Tuning a nanobody against a Paulinella glutaredoxin-like protein

The target is a glutaredoxin-like protein from Paulinella: MQLILFTRPGCCLCEGLAKRLALISLPFSIILVNIDKSSKLKLIYNYRVPVLAQRLNGECRELAVISPRLKGTGLMNWLTRNIEL

The starting nanobody, numbered sequentially along its chain: QVQLVESGGGLVQAGGSLRLSCAASGATDSINAMTWFRQAPGKEREFVAAVLVLLGVTTYLPSVKGRFTISRDNAKNTVYLQMSSLKPEDTAVYYCGGRRHIGPPRGNNMDYWGQGTQVTVSS

Backbone model:
């Protein structure tokens, strides 16, 4: 199981979320994807970043928008509730 | 396929400064985080600082925050550790680590390691 954070350089909300995610220990990997390197990804995610998605069975499913105030254990619990197994 | 090479270590008096470099080569597009660790004699390898390469987000060991600064030059695939106000307890071999995922940096979750560079701070 893998999470993907769709992001772009210079996105302040992306920086905040990535920092909070980098501080929590999870049983799955999170990778960053720069949408600016793909015209297809820009078409989907431009002005929508950050978007956290779950890669499941070869498909990507977007998670709900994460509150900017959610961090630490609260963020960990939120992710556990919102990820499909 | 990724090689990390540290440089910039040496001997310095307490209160002095050094800048370490970690140059990455090879398939560097796969690296999402670059991390500095250190290991003093008889101690376990300790996290020092990390940067998310794409976004520039940084984190620091609390005891070095305000004294050390991690930065990146993505055009050169190089990460720096600027160390100031050095203390004898900063004496260690400093290692650069790289990884494909984000999360808390640990000594056992790096995908790539450099060879290390010695920093010695005399009193």
């Amino acid at each position: 199981m893998q999470l993907i954070l769709f992001t772009r350089p210079g996105c302040c909300l992306c920086e905040g979320l990535a920092k909070r995610l980098a501080l929590i220990s999870l049983p799955f990997s999170i990778i960053l994807v720069n949408i600016d390197k793909s015209s297809k990804l820009k078409l989907i995610y431009n002005y929508r970043v950050p978007v956290l998605a779950q890669r499941l069975n070869g498909e990507c499913r977007e998670l709900a928008v994460i509150s900017p105030r959610l961090k630490g254990t609260g963020l960990m619990n939120w992710l556990t509730r919102n990820i499909e197994l | 396929q990724v090689q990390l090479v540290e440089s910039g270590g040496g001997l310095v008096q307490a209160g002095g400064s050094l800048r370490l470099s970690c140059a990455a080569s090879g398939a560097t597009d796969s690296i999402n985080a670059m991390t500095w660790f250190r290991q003093a004699p008889g101690k376990e390898r300790e996290f020092v600082a990390a940067v998310l390469v794409l976004l520039g987000v940084t984190t620091y060991l609390p005891s070095v925050k305000g004294r050390f600064t991690i930065s990146r030059d993505n055009a050169k695939n190089t990460v720096y550790l600027q160390m100031s106000s050095l203390k004898p307890e900063d004496t260690a071999v400093y290692y650069c680590g790289g990884r494909r995922h984000i999360g808390p940096p640990r000594g056992n979750n790096m995908d790539y390691w450099g060879q290390g560079t010695q920093v010695t701070v005399s009193s």

All structures and effects on binding described here come from calculation, not measurement.

What does Asn32Tyr do in the binder's CDR1, where the asparagine only grazes target Ile31 and Leu32?

Prediction: The replacement is strongly disfavored by the calculation, which finds no reliable binding pose. A rigid aromatic ring may be too bulky beside this target strand.

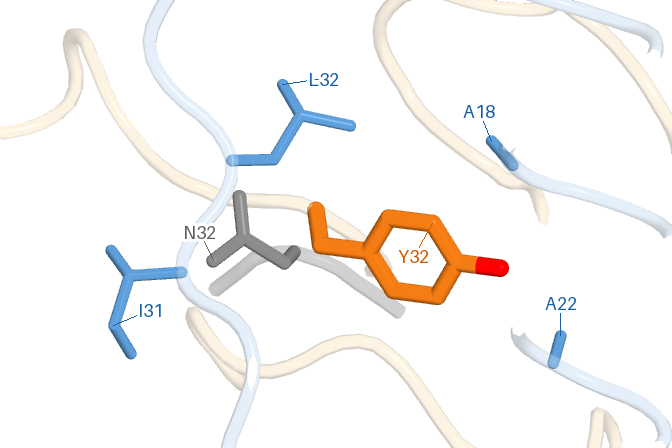
Asn32Tyr, with the old side chain gray, the new one orange, and target residues including Ile31 and Leu32 blue. Each close-up shows one of several predicted models, with close polar atoms joined by dashes; a bond that most other predictions lack is treated as absent in the text.

In CDR3, binder Ile102 rests against target Ile30 and Leu32 and shares a backbone hydrogen bond with Ile30. How does Ile102Met fare?

Prediction: Modelled binding is about the same, so the starting design remains the baseline. Methionine keeps those contacts and reaches Ala18, Leu21 and Ala22 on the target helix. Binder Asn32 gains a hydrogen bond to target Leu32, while binder Pro104 loses target Leu23. The cost of ordering a flexible side chain may offset the gains.

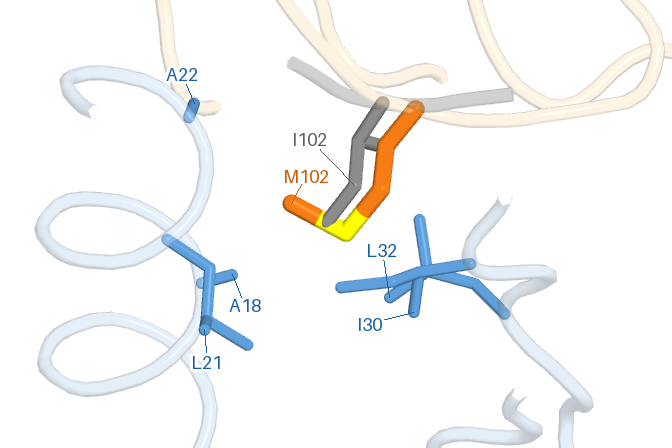
Ile102Met with target Ala18, Leu21, Ala22, Ile30 and Leu32.

What about Arg100Pro, at a CDR3 residue that just brushes target Ile31?

Prediction: This step underperforms in silico and yields no trustworthy complex. Proline restricts the backbone and could distort the loop that carries Ile102.

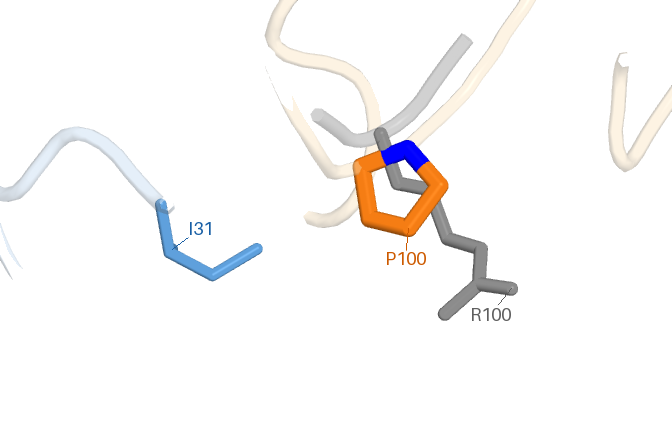
Arg100Pro beside target Ile31.

How does Ile102Leu fare, putting an isomer in place of the isoleucine that lies on target Ile30 and Leu32?

Prediction: The variant is predicted to bind more weakly, and its placement is uncertain. Hydrophobicity hardly changes, so the shifted branch point is the likelier cause.

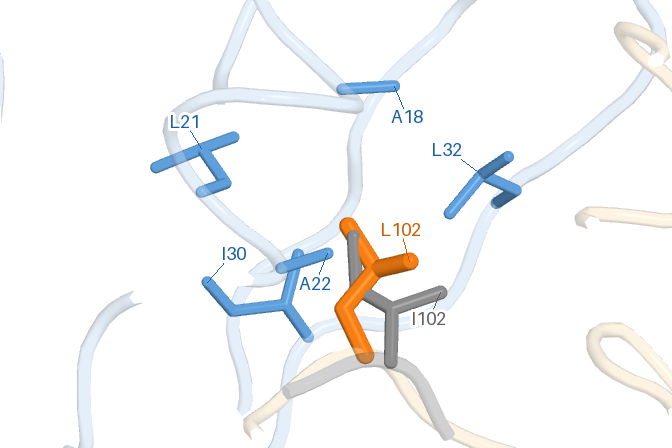
Ile102Leu with target Leu21, Ala22, Ile30 and Leu32.

In CDR2, binder Leu54 sits against target Pro9 and Asn34. What follows from Leu54His?

Prediction: The modelled interface deteriorates sharply, leaving no dependable pose. A flat, polar ring probably cannot reproduce leucine's fit between the target's loop and strand.

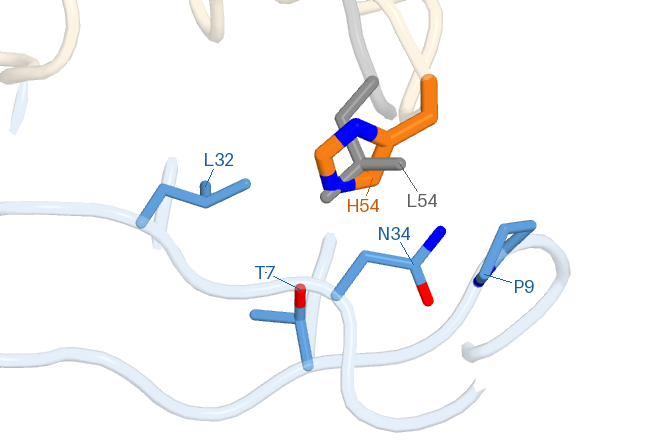
Leu54His with target Thr7, Pro9, Leu32 and Asn34.

What if Ile102Trp brings a large aromatic group to the binder's contact with target Ile30 and Leu32?

Prediction: It is predicted to impair binding severely. No convincing complex emerges, perhaps because tryptophan overfills the space between the target's helix and strand.

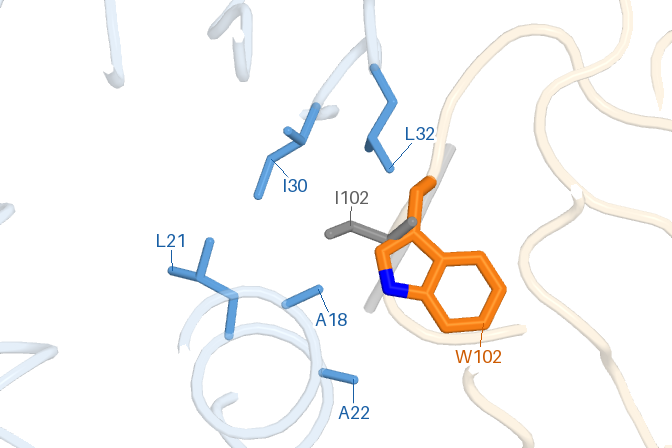
Ile102Trp with target Ala18, Ala22, Ile30 and Leu32.

Binder Leu54 meets target Pro9 and Asn34, while its CDR2 neighbor Val57 meets target Glu15 and Lys19. What does Leu54Val + Val57Leu do?

Prediction: The swap underperforms badly in silico, with no well-defined pose. Both positions stay hydrophobic, which suggests that shape matters, though neither replacement can be blamed individually.

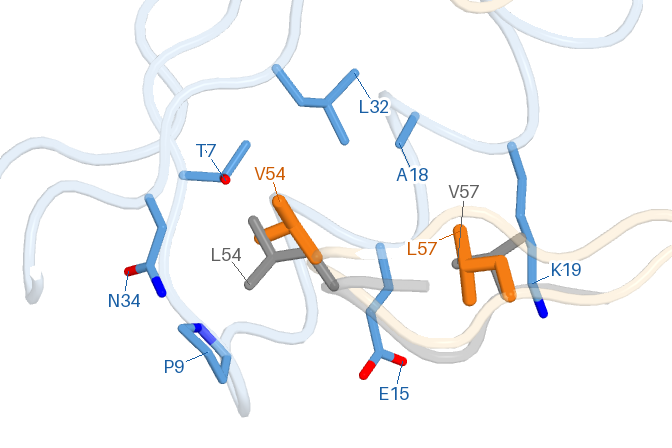
Leu54Val + Val57Leu with target Pro9, Glu15, Lys19 and Asn34.

Also in CDR2, Leu55 lies against Cys14 and Glu15 of the target helix. How does Leu55Asp fare?

Prediction: The calculation heavily disfavors it and cannot place the binder reliably. Aspartate likely sacrifices nonpolar packing and buries a charge, here next to a glutamate.

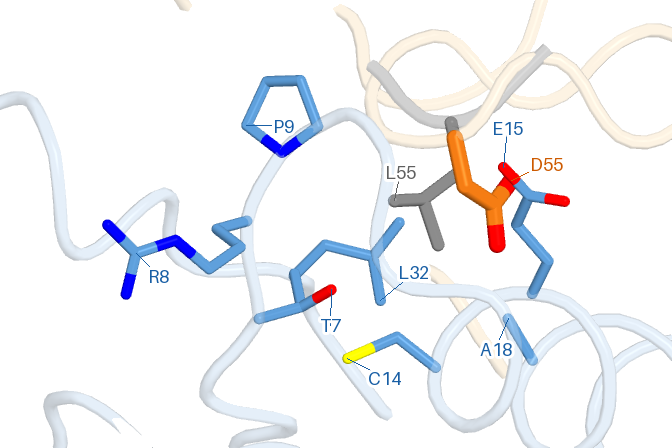
Leu55Asp laid onto the earlier design's pose, with target Thr7, Cys14, Glu15 and Leu32.

Binder Ala33, in CDR1, has no consistent contact with the target. What happens with Ala33Arg?

Prediction: The modelled interface improves, and this design becomes the baseline. The arginine only skims target Ala22, but binder Leu52 now meets that residue, binder Leu54 reaches target Leu32, and binder His101 hydrogen-bonds to the backbone of target Ile30. The benefit may come from a subtle reseating of the loops.

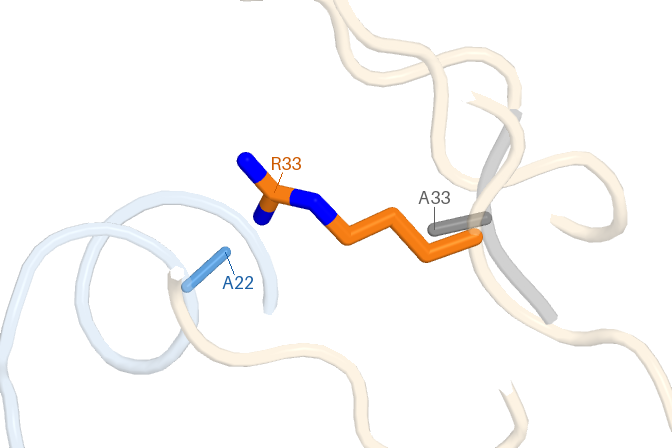
Ala33Arg beside target Ala22.

In this baseline, binder Asn32 leans on target Leu32. What comes of lengthening it by one carbon with Asn32Gln?

Prediction: The variant is predicted to bind much more tightly and is carried forward. Glutamine packs against target Ile31 and Leu32 and hydrogen-bonds to the Leu32 backbone, although binder His101 lets go of target Ile30. A slim, flexible amide seems able to reach the strand in a way tyrosine cannot.

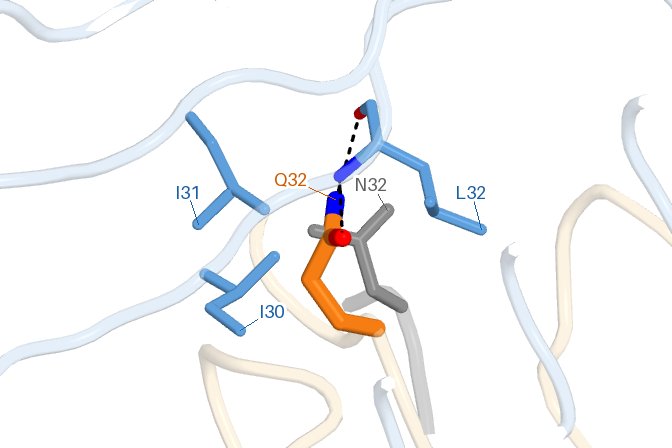
Asn32Gln with target Ile30, Ile31 and Leu32.

What is the effect of Met110Ala, which trims a CDR3 residue with no lasting target contact?

Prediction: The calculation is essentially indifferent, and the baseline keeps methionine. Alanine also stays off the target, and binder Leu52 loses contact with target Ala22 at little apparent cost.

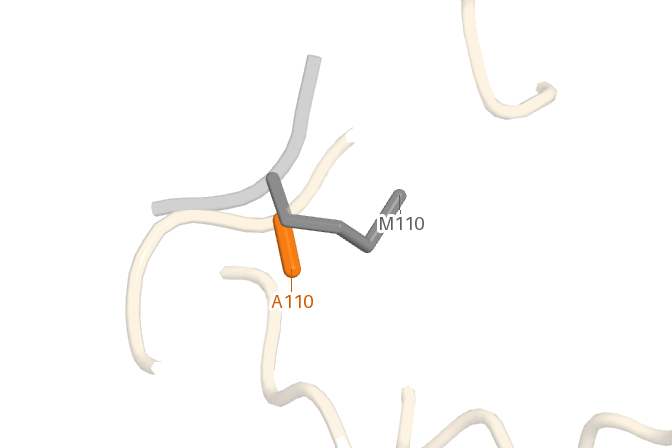
Met110Ala, with no target residue close enough to draw.

Binder Thr58, in CDR2, lightly touches target Lys19. How does the much larger Thr58Trp perform?

Prediction: It underperforms the baseline in silico. Tryptophan engages Lys19 just as faintly, while binder Leu54 picks up target Thr7. These contacts do not explain the decline.

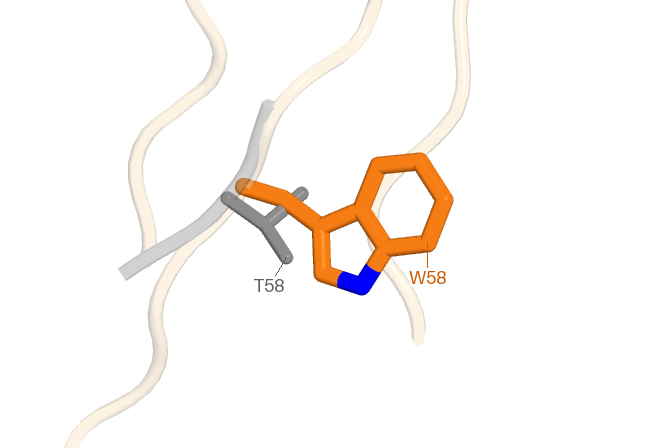
Thr58Trp, with no target residue within drawing range.

In CDR2, Leu52 covers target Ala18, Ala22 and Leu32, and in CDR3, Pro104 rests on the target loop at Ile24 and Ser25. What does Leu52Ile + Pro104Ala bring?

Prediction: Computed binding holds roughly steady, and the pair is not kept. The Ala104 backbone hydrogen-bonds to target Ala22, Ile24 and Ser25, and binder Thr59 meets target Leu23. However, Ile52 retains only Ala22, and binder Leu54 loses target Pro9. New hydrogen bonds and lost packing plausibly cancel.

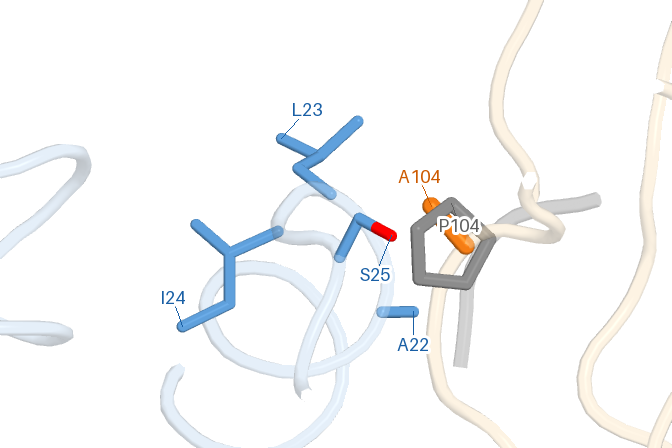
Pro104Ala with target Ala22, Leu23, Ile24 and Ser25.

How about Asn109Ser, at a CDR3 position that makes no regular contact with the target?

Prediction: Expected binding is little changed, and the baseline stands. Binder Leu54 gains target Thr7, but the serine remains outside the interface, where a small polar exchange probably matters little.

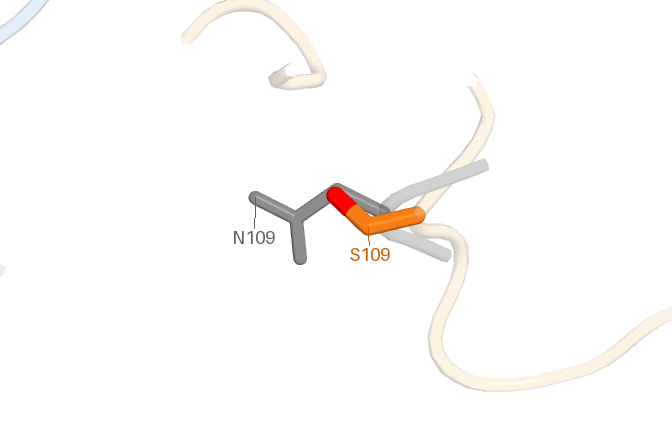
Asn109Ser, with no target residue near enough to show.

Neither Arg99 nor Met110 in CDR3 steadily touches the target. What does Arg99Ile + Met110Ala do?

Prediction: The pair outperforms the baseline in silico and replaces it. Neither new residue engages the target, but binder Thr59 gains target Leu23 and binder Pro104 loses target Ser25. Since Met110Ala alone is neutral, Arg99Ile appears to matter, by itself or in combination. It may alter how CDR3 folds, though the contacts leave the cause open.

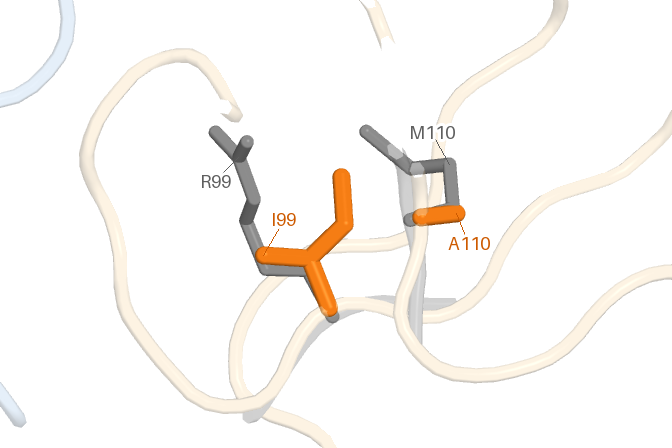
Arg99Ile + Met110Ala, with no target residue close enough to draw.

Binder Ile102 still lies on target Ile30 and Leu32, with its backbone bonded to Ile30. How does Ile102Leu fare in this altered background?

Prediction: The modelled interface deteriorates markedly, so isoleucine stays. Leucine keeps those contacts and adds target Leu21 and Ala22, but Ala22 loses its hydrogen bond with binder Arg33 and its packing with binder Leu52. Leucine's forked tip may crowd this spot in a way that unbranched methionine avoids.

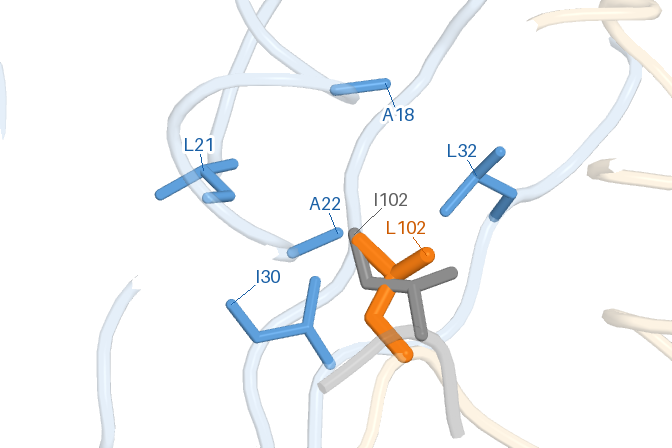
Ile102Leu with target Ala18, Leu21, Ala22, Ile30 and Leu32.

Binder Leu55 now nestles among target Thr7, Cys14, Glu15 and Leu32. What happens when Leu55Lys puts a positive charge near that glutamate?

Prediction: The variant is predicted to bind far more weakly and has no credible pose. With both charges disfavored here, the site appears to need nonpolar packing more than a salt bridge.

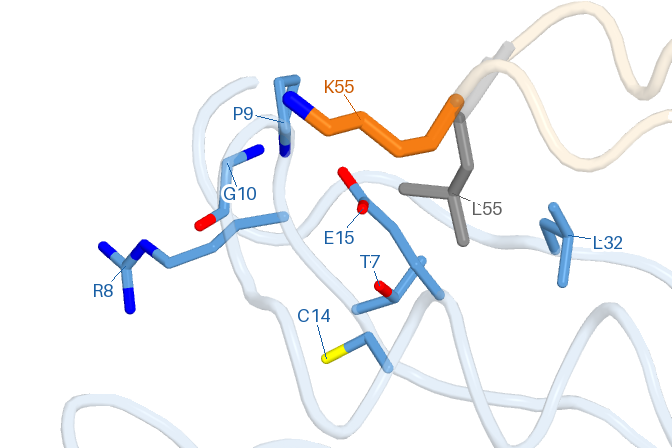
Leu55Lys laid onto the earlier design's pose, with target Thr7, Cys14, Glu15 and Leu32.

The best design overall carries Asn32Gln + Ala33Arg + Arg99Ile + Met110Ala. It is predicted to bind far more tightly than the starting nanobody, and its interface is modelled with confidence.

Its sequence: QVQLVESGGGLVQAGGSLRLSCAASGATDSIQRMTWFRQAPGKEREFVAAVLVLLGVTTYLPSVKGRFTISRDNAKNTVYLQMSSLKPEDTAVYYCGGIRHIGPPRGNNADYWGQGTQVTVSS

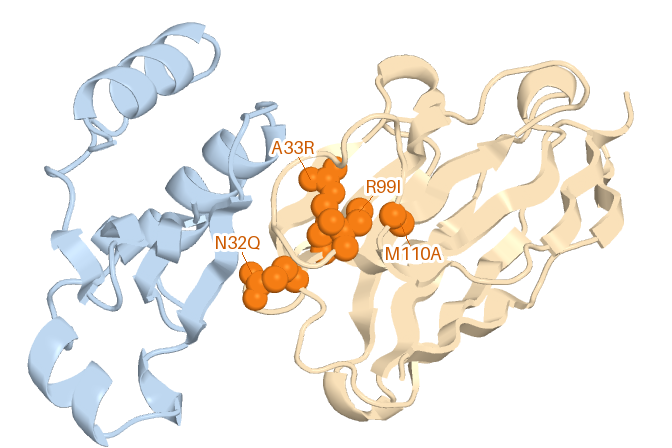
The whole final complex, with the target pale blue, the binder pale orange, and side chains that differ from the start as orange spheres.

The predictions favor a binder that hydrogen-bonds to the backbone of the target's Ile30 to Leu32 strand while covering the neighboring helix with closely fitted aliphatic side chains. On the strand, that means a flexible glutamine at binder position 32 and isoleucine at 102, where methionine is tolerated in the starting design. On the helix, it means a long hydrogen-bond donor at 33, whose arginine reaches the backbone of target Ala22 in the final model, and nonpolar packing from binder Leu52, Leu55 and Val57. Binder Leu54 extends this patch to target Pro9, Leu32 and Asn34, while binder Thr59, His101 and Pro104 meet target Leu23, Ser29 and Ile24, respectively. Away from the contact surface, the binder's Ile99 with Ala110 is favored.

The calculations argue against charge at binder position 55, bulky rings at 32, 58 or 102, histidine at 54, proline at 100, and swapping the residues at 54 and 57. They also disfavor leucine at 102 even when it touches more of the target, which suggests that a side chain here must suit its neighbors in the binder as well as the surface it faces.